# A helical minibinder against a phage portal protein

The binder covers a mixed surface on a phage portal protein from Bacillota. Strands present tyrosine, valine and isoleucine beside an arginine, and the neighbouring loops lead to a C-terminal stretch where hydrophobic and polar side chains sit together.

Target sequence: MDIYLSINNREQVIRLPVVPKEIKIQSDMDNTTFNTITLGDIKLIGLPALKTVSIQSFFPQQEYSFTRDKTYKGWEYVEIIVAWKARREPIRLIITETPINMACTIESFEYGPQDGTGDVYYTLSLSEFKFVQLEQRSV

Starting binder, 88 residues: HHDPEIDRQILRGEAADFAESVVEAFRERGYISAAEHARYRRKIERLRSEGVSSRDVARLMRDFFEENRDRLSDRAYRNAMDYVRALQ

Modelled complex:
Amino acid sequence: MDIYLSINNREQVIRLPVVPKEIKIQSDMDNTTFNTITLGDIKLIGLPALKTVSIQSFFPQQEYSFTRDKTYKGWEYVEIIVAWKARREPIRLIITETPINMACTIESFEYGPQDGTGDVYYTLSLSEFKFVQLEQRSV
Amino acid sequence: HHDPEIDRQILRGEAADFAESVVEAFRERGYISAAEHARYRRKIERLRSEGVSSRDVARLMRDFFEENRDRLSDRAYRNAMDYVRALQ
Repeated sequence: MDIYLSINNREQVIRLPVVPKEIKIQSDMDNTTFNTITLGDIKLIGLPALKTVSIQSFFPQQEYSFTRDKTYKGWEYVEIIVAWKARREPIRLIITETPINMACTIESFEYGPQDGTGDVYYTLSLSEFKFVQLEQRSV
Repeated sequence: HHDPEIDRQILRGEAADFAESVVEAFRERGYISAAEHARYRRKIERLRSEGVSSRDVARLMRDFFEENRDRLSDRAYRNAMDYVRALQ
């Protein structure tokens, strides 16, 4: 299982160097509950909320045998993702060996040292992005 | 040095998202019926889940734009057909 992030089709593609032990997609419904005198609480089934996902891992500053990609080191990954966030464009999340392939917005990106190794620990919070208007896209 | 399979998955996702945005925009504007909307929604879902080619996406979008040609300005039509050509 590998995690890929990309921007603007295939303008830039990165493979995350360390895959978290688990990654979960949050898929909620916007249900409504009404309190009635006669029947008690009644729930109405709503529409799905946008999916969200949080990735918690680190970017190695040094070489480890378990890394899945060595194209960049530590702060270089941070620079890439910060630049993507500044573009205010969607990115694409792909998790191999799963059906997960979705356009996302970067909701937040938290990063910094944690354990004195020089490795950069991060939390990347993503939300599903749905295109709602006609656009011409470059390939 | 990109993995060719990942490149195909990215293109498939991008093309399916584009197809969805167009079909939803046309439905919102009332240009297509609920039945037609459901038909194209099913085709788009197949594109997301299967190893279909970029030519299959191009064919689907070409058919959609031609069926709805009267709803597009000349500029929008040219831009749409340029995108379709890029997928082939």

Helix 1 of the binder supplies most of the starting interface. Its I6 rests on target Y4, Q9 and I10 share target I94, and E14 and D17 form salt bridges with target R92. Further along, S21 meets target F131, while helix 4 reaches target V139.

Every structure and every effect on binding described here comes from computation, not experiment. Each trial edits the best design so far, called the parent sequence.

## Helix 1 and the surface around target R92

Trial 1 makes E14W and E28V, and the target is predicted to be bound far worse than by the parent sequence. Binder E14 lies against target N9 and pairs with target R92 and R137, whereas binder E28 has no lasting contact. The variant cannot be placed reliably. A bulky indole may fit poorly between the arginines, although neither edit is tested alone.

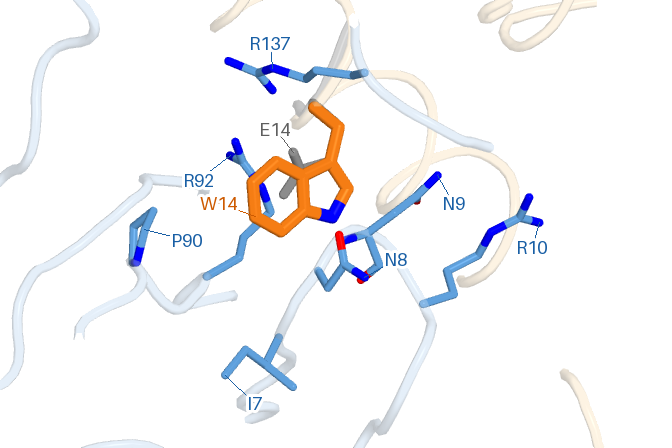
E14W laid onto the parent's pose near target N9, R92 and R137, with the old side chain gray, the new one orange and target residues blue. Here and below, any dashes link polar atoms that lie close in one sampled model; the text goes by what most predictions agree on, which may be fewer bonds.

In trial 2, the modelled interaction between the target and the H2Q, L11G variant suffers greatly. Binder H2 has no stable partner and L11 only grazes target N9, so these contacts do not explain why no dependable pose emerges. Glycine favors helices poorly and may loosen the segment that presents binder I10.

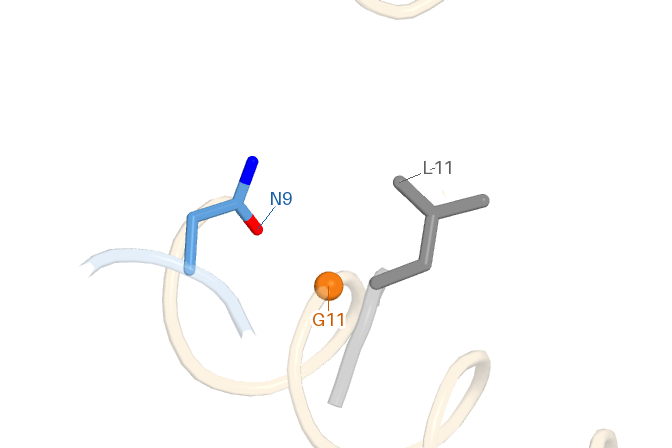
L11G on the binder, beside target N9.

Trial 3 puts I6E, Q9L and N79L on the binder: predicted binding is far down on the parent sequence. Beforehand, binder I6 covers target Y4, Q9 lies on target I94, and N79 has no regular partner. Afterwards the pose is uncertain. A carboxylate in place of a hydrocarbon against the tyrosine ring is a plausible cause.

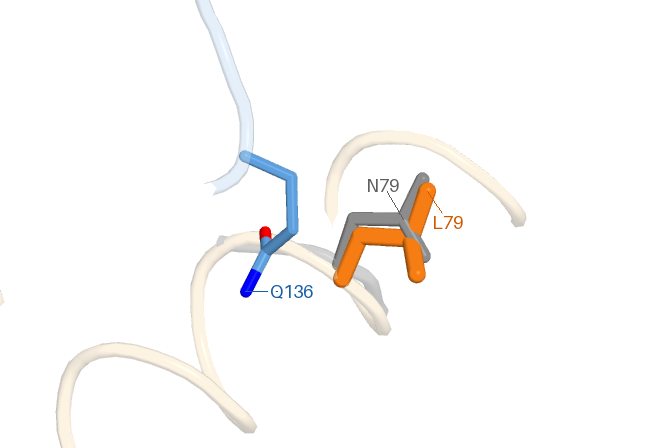
N79L laid onto the parent's pose, near target Q136.

Following S21E and Y83F in trial 4, the target is expected to be bound much less well. Binder S21 sits against target F131, and binder Y83 against target V139. The variant gives no trustworthy arrangement to compare. Glutamate may be too long and charged for the space beside the phenylalanine, though losing the tyrosine hydroxyl could also matter.

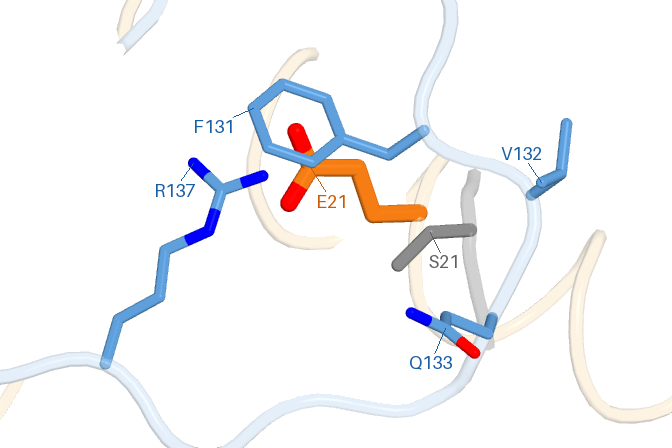
S21E laid onto the parent's pose, with target F131, V132, Q133 and R137.

In trial 5, the predicted interaction between the target and the Q9L, E14M variant benefits. Binder L9 keeps glutamine's contact with target I94 and its backbone hydrogen bond to target N101. Binder M14 stays on target N9 but gives up the salt bridges to target R92 and R137. The binder shifts, losing the backbone hydrogen bond from G13 to target R92 and the contact from S21 to target F131.

Leucine may suit the nonpolar isoleucine better, and flexible methionine may fit where tryptophan would not, but the credit cannot be divided. Q9L also appears in trial 3, which points suspicion there toward its companions. Both edits enter the parent sequence.

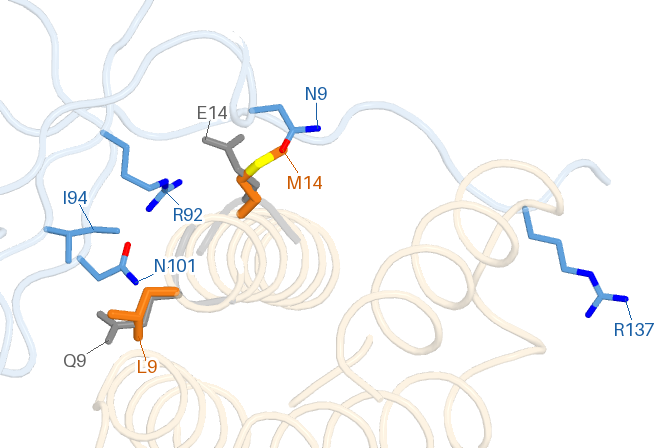
E14M and Q9L, with target N9, R92, I94, N101 and R137.

## The loop after helix 2 and the rim of the site

Trial 6 puts K43I and E50I on the binder: computed binding is up on the parent sequence. Position 43, in helix 2, has no lasting target contact before or after. In the following loop, E50 touches target T96 and hydrogen-bonds to the backbone of target E97, whereas I50 lies along target E97, T98 and P99. Binder S21 also regains target F131. Nonpolar packing and the removal of a negative charge near target E97 could explain the gain, though K43I may help indirectly. Both edits are carried forward.

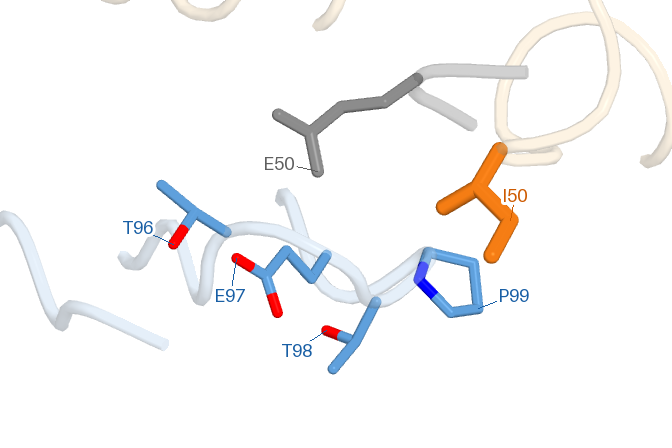
E50I beside target T96, E97, T98 and P99.

Following I6K, D17F and S49Y in trial 7, the target is predicted to be bound far worse. Binder I6 loses the branched hydrocarbon that meets target Y4, and phenylalanine cannot replace the salt bridge from binder D17 to target R92. Binder S49 has no regular contact to lose. With no reliable pose for the variant, either of the first two edits is a reasonable suspect.

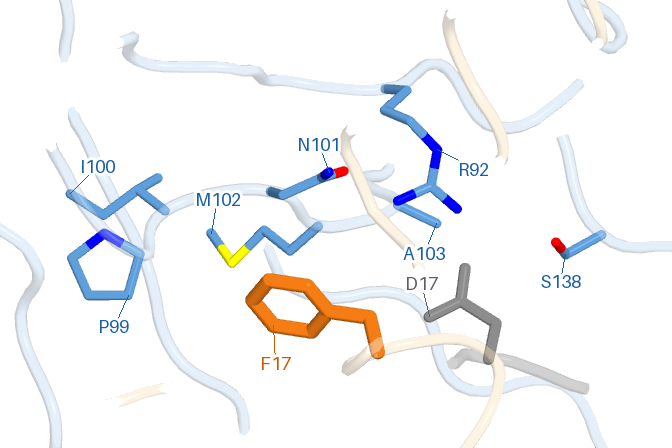
D17F laid onto the parent's pose, near target R92, N101 and A103.

In trial 8, the modelled interaction with the D7A, R48P, N79R variant suffers. Binder D7 rests on target R10, which A7 only brushes. Binder P48 loses arginine's faint contact with target P99 and N101, and position 79 stays at the fringe of target E135. As the pose moves, binder E20 gains a salt bridge to target K130, but I50 leaves target T98. Removing an acid beside an arginine and putting proline in helix 2 may outweigh the new pairing.

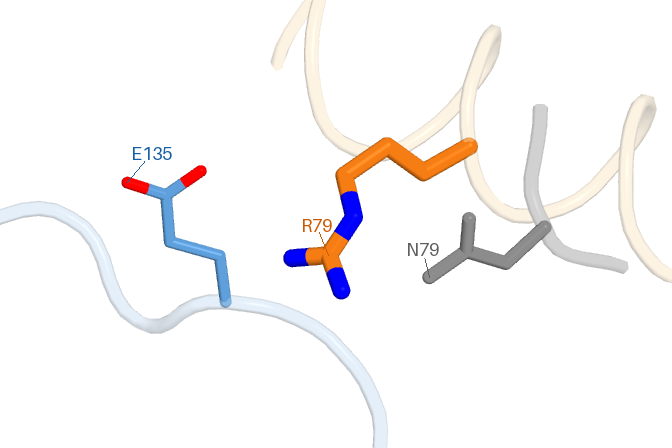
N79R near target E135, with the old binder laid onto the new pose.

Trial 9 puts S21T and I50V on the binder: predicted binding is about flat. T21 keeps target F131, hydrogen-bonds to its backbone and reaches target V132 and L134. Binder F18, A76 and N79 also pick up target L134. The shorter V50 keeps target T98 and P99 but loses target E97. Gains and losses may cancel, or the added contacts may be worth little. Neither edit is kept.

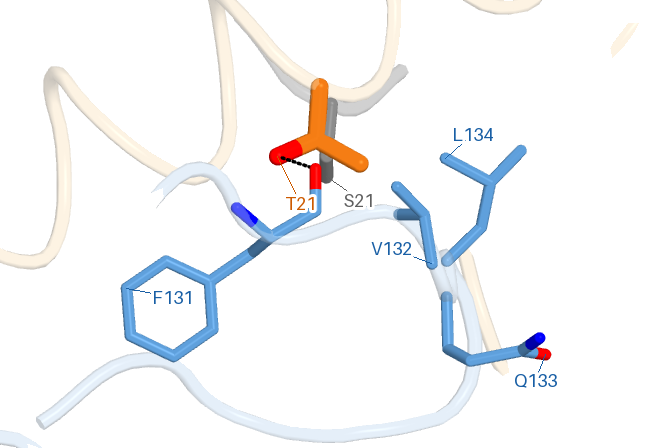
S21T with target F131, V132, Q133 and L134.

## The binder's N-terminus and the face of helix 1

Following H2F and R29L in trial 10, the target is expected to be bound much worse than by the parent sequence. Binder H2 now rests on target V13, and R29 skims target L134. Hydrophobic replacements look reasonable beside such partners, yet the variant has no well-defined placement. The old contacts offer no clear explanation.

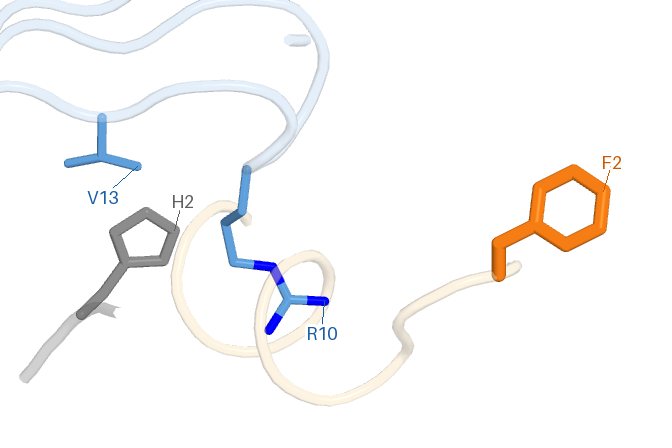
H2F laid onto the parent's pose, near target R10 and V13.

In trial 11, the computed interaction with the I6F, R29Y variant suffers heavily. The edits replace the isoleucine on target Y4 and the arginine at the edge of target L134, and the resulting pose is unreliable. Phenylalanine keeps position 6 hydrophobic, so shape may matter there too. However, this trial and the previous one both remove binder R29, which is an equally possible cause.

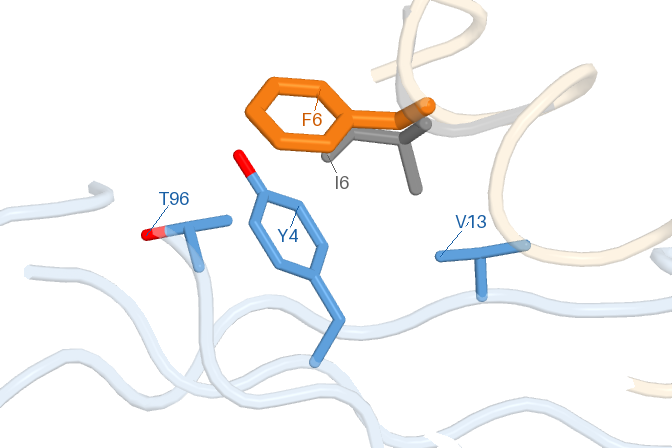
I6F with target Y4, V13 and T96.

Trial 12 puts L11S and G13S on the binder: predicted binding is sharply down. In the parent sequence, L11 leans on target R10, and G13 lies just within reach of target R92 and N101. The variant's contacts cannot be read with confidence. Serine offers less packing surface than leucine, and even a small side chain at position 13 may crowd the helix's approach.

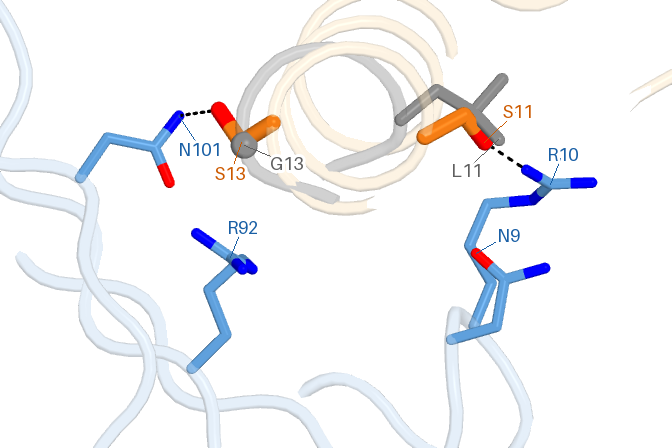
G13S and L11S, with target N9, R10, R92 and N101.

Following D17G, F18L and A76S in trial 13, the target is predicted to be bound far more weakly. Of these binder residues, only D17 holds consistent contacts, pairing with target R92 and lying against target F131. No credible pose results. Glycine removes both the charge and the side chain and may also weaken the helix, making D17G the likeliest cause.

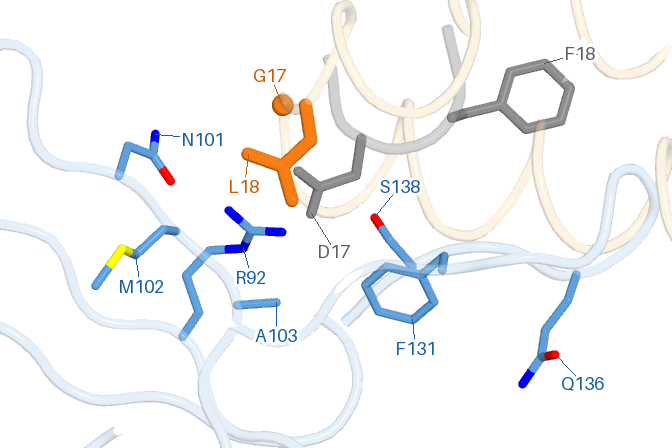
D17G and F18L laid onto the parent's pose, near target R92, F131 and Q136.

In trial 14, the modelled interaction with the S21N, R48K variant suffers. Binder N21 stays on target F131 and adds a hydrogen bond to its backbone, while K48 loses arginine's light touch on target P99 and N101. The binder moves and I50 slips off target T98. The same slip accompanies R48P in trial 8, suggesting that binder R48 helps position the neighbouring loop.

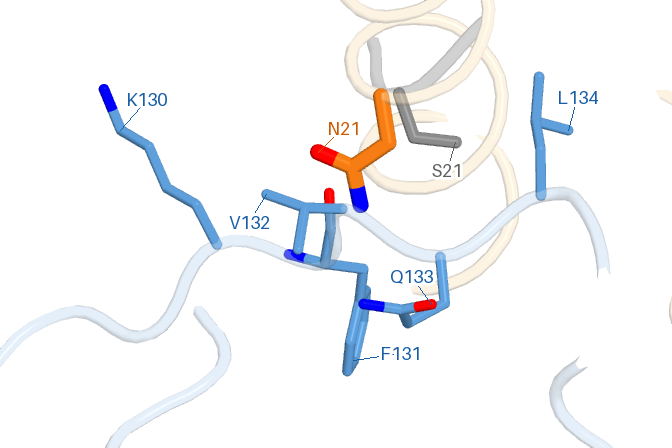
S21N with target K130, F131, V132, Q133 and L134.

Trial 15 puts H1Q, D3P and N79E on the binder: predicted binding is up on the parent sequence. P3 settles against target Y4, where D3 has no stable contact. Position 1 remains free, and E79 loses asparagine's marginal contact with target E135. Elsewhere, binder R29 gains hydrogen bonds to the backbone of target Q133 and E135, while I10 loses target V13. Proline rings often sit well on aromatic rings, which may contribute, but no edit is isolated. All three join the parent sequence.

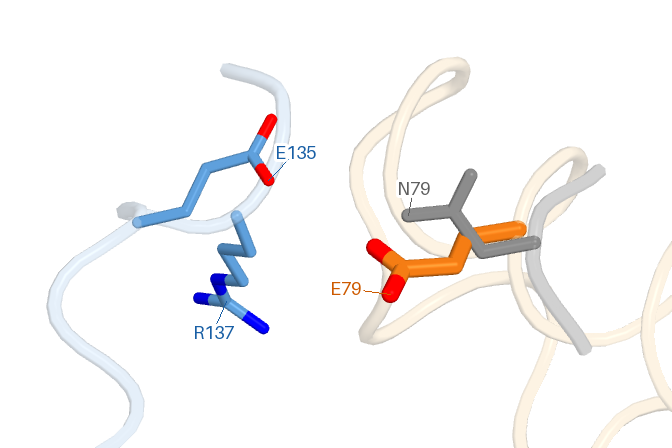
N79E near target E135 and R137.

## The target's R10 loop and C-terminal stretch

Following I10M and L11V in trial 16, the target is expected to be bound worse. Binder I10 nestles among target N9, R10, R92 and I94. M10 keeps target R10 and I94 and reaches target V13, but leaves target N9 and R92. Binder V11 scarcely reaches target R10, which L11 covers, and binder S73 and R75 lose target E135. The original pair probably fills this uneven surface better.

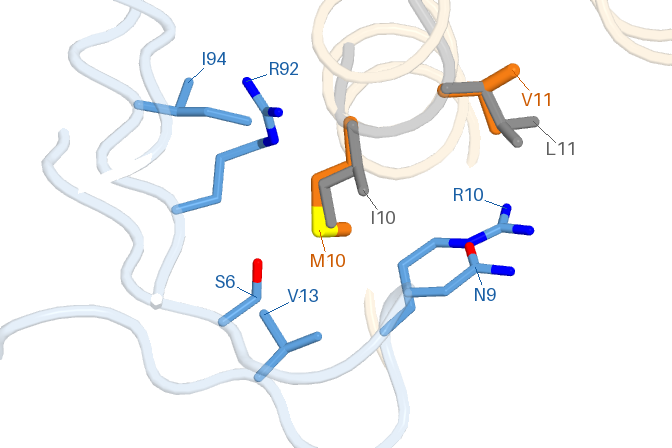
I10M and L11V, with target N9, R10, V13, R92 and I94.

In trial 17, the predicted interaction with the L11F, F18H, R29Y variant suffers severely. The binder adopts a different pose in which none of the new side chains holds the target. Gone are L11 on target R10, the slight contact of F18 with target Q133, and the hydrogen bonds from R29 to the backbone of target Q133 and E135. Tyrosine cannot reproduce arginine's array of hydrogen-bond donors, which may account for part of the loss.

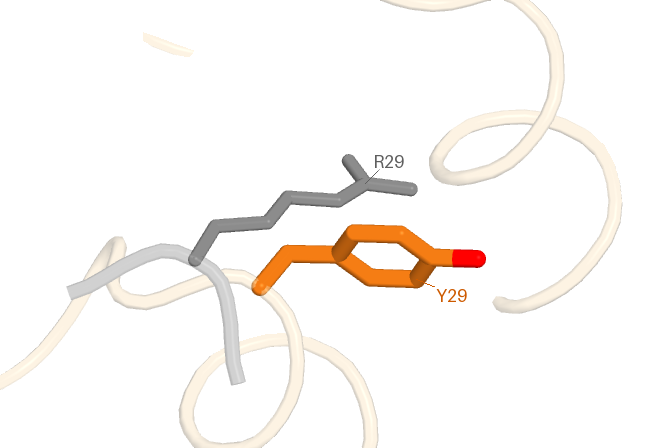
R29Y with the old binder laid onto the new pose and no target residue near enough to be drawn.

Trial 18 puts I6V, I10W and L72D on the binder: computed binding is far down. V6 still meets target Y4. W10 keeps target N9, R10 and R92 but loses target I94, and D72 drops leucine's glancing contact with target R137 and S138. In the shifted pose, binder D7 pairs with target R10 and M14 moves from target N9 to F131, while L11 loses target R10 and R29 its bond to target Q133. Tryptophan may be too large to let the helix sit as before.

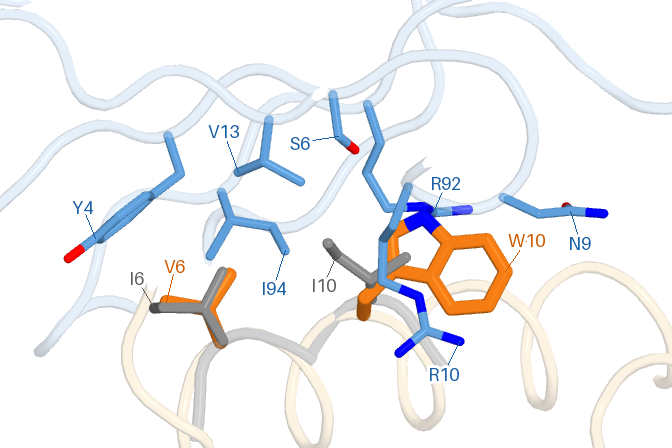
I10W and I6V, with target Y4, N9, R10, R92 and I94.

Following D17V and S21N in trial 19, the target is predicted to be bound far worse. Both original binder residues touch target F131, and D17 also pairs with target R92. The variant has no dependable pose. S21N accompanies a milder loss in trial 14, so removal of the aspartate is the more probable cause.

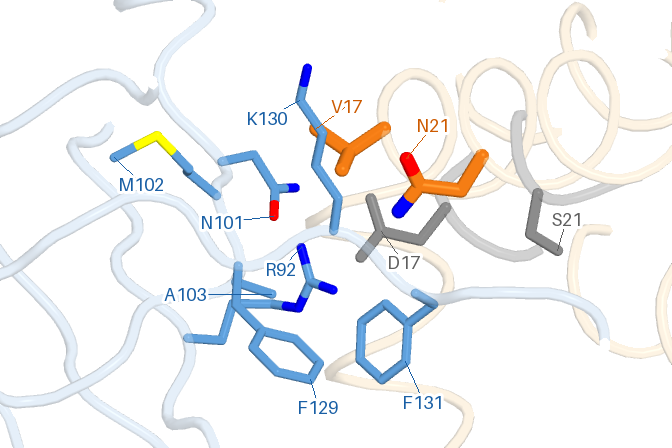
S21N and D17V laid onto the parent's pose, near target R92, K130 and F131.

## The interface as a whole

The best design is the one from trial 15. It carries H1Q, D3P, Q9L, E14M, K43I, E50I and N79E, has a confidently modelled interface, and is predicted to bind far better than the starting binder.

Final binder: QHPPEIDRLILRGMAADFAESVVEAFRERGYISAAEHARYRRIIERLRSIGVSSRDVARLMRDFFEENRDRLSDRAYREAMDYVRALQ

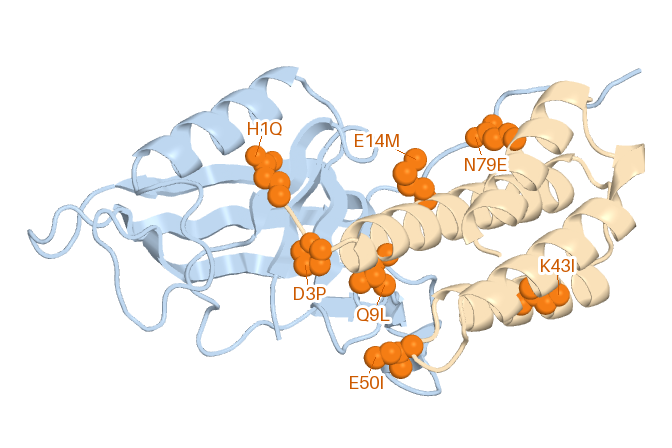
The whole final complex, with the target pale blue, the binder pale orange and side chains that differ from the start as orange spheres.

The predictions favor a face of medium-sized nonpolar side chains at the start of the binder: P3 and I6 on target Y4, L9 and I10 on target I94, L11 on target R10, and M14 on target N9. They also favor a branched hydrophobic residue at binder position 50, against the target loop around T98. Because the edits come in groups, each preference is an inference.

Polar contacts appear to matter selectively. Every variant that removes binder D17, the partner of target R92, fares far worse, although the salt bridges of binder E14 can be given up. Replacing binder R29, which bonds to the target's C-terminal backbone in the final model, likewise always accompanies a large predicted loss. Serine or threonine suits binder position 21 beside target F131, and D7, G13 and R48 are sensible to retain.

The predictions weigh against charge at binder position 6, large aromatics at positions 6, 10, 11 and 14, and new glycines or prolines within the helices. They favor a binder that keeps its close-fitting aliphatic face, with aspartate at 17 and arginine at 29.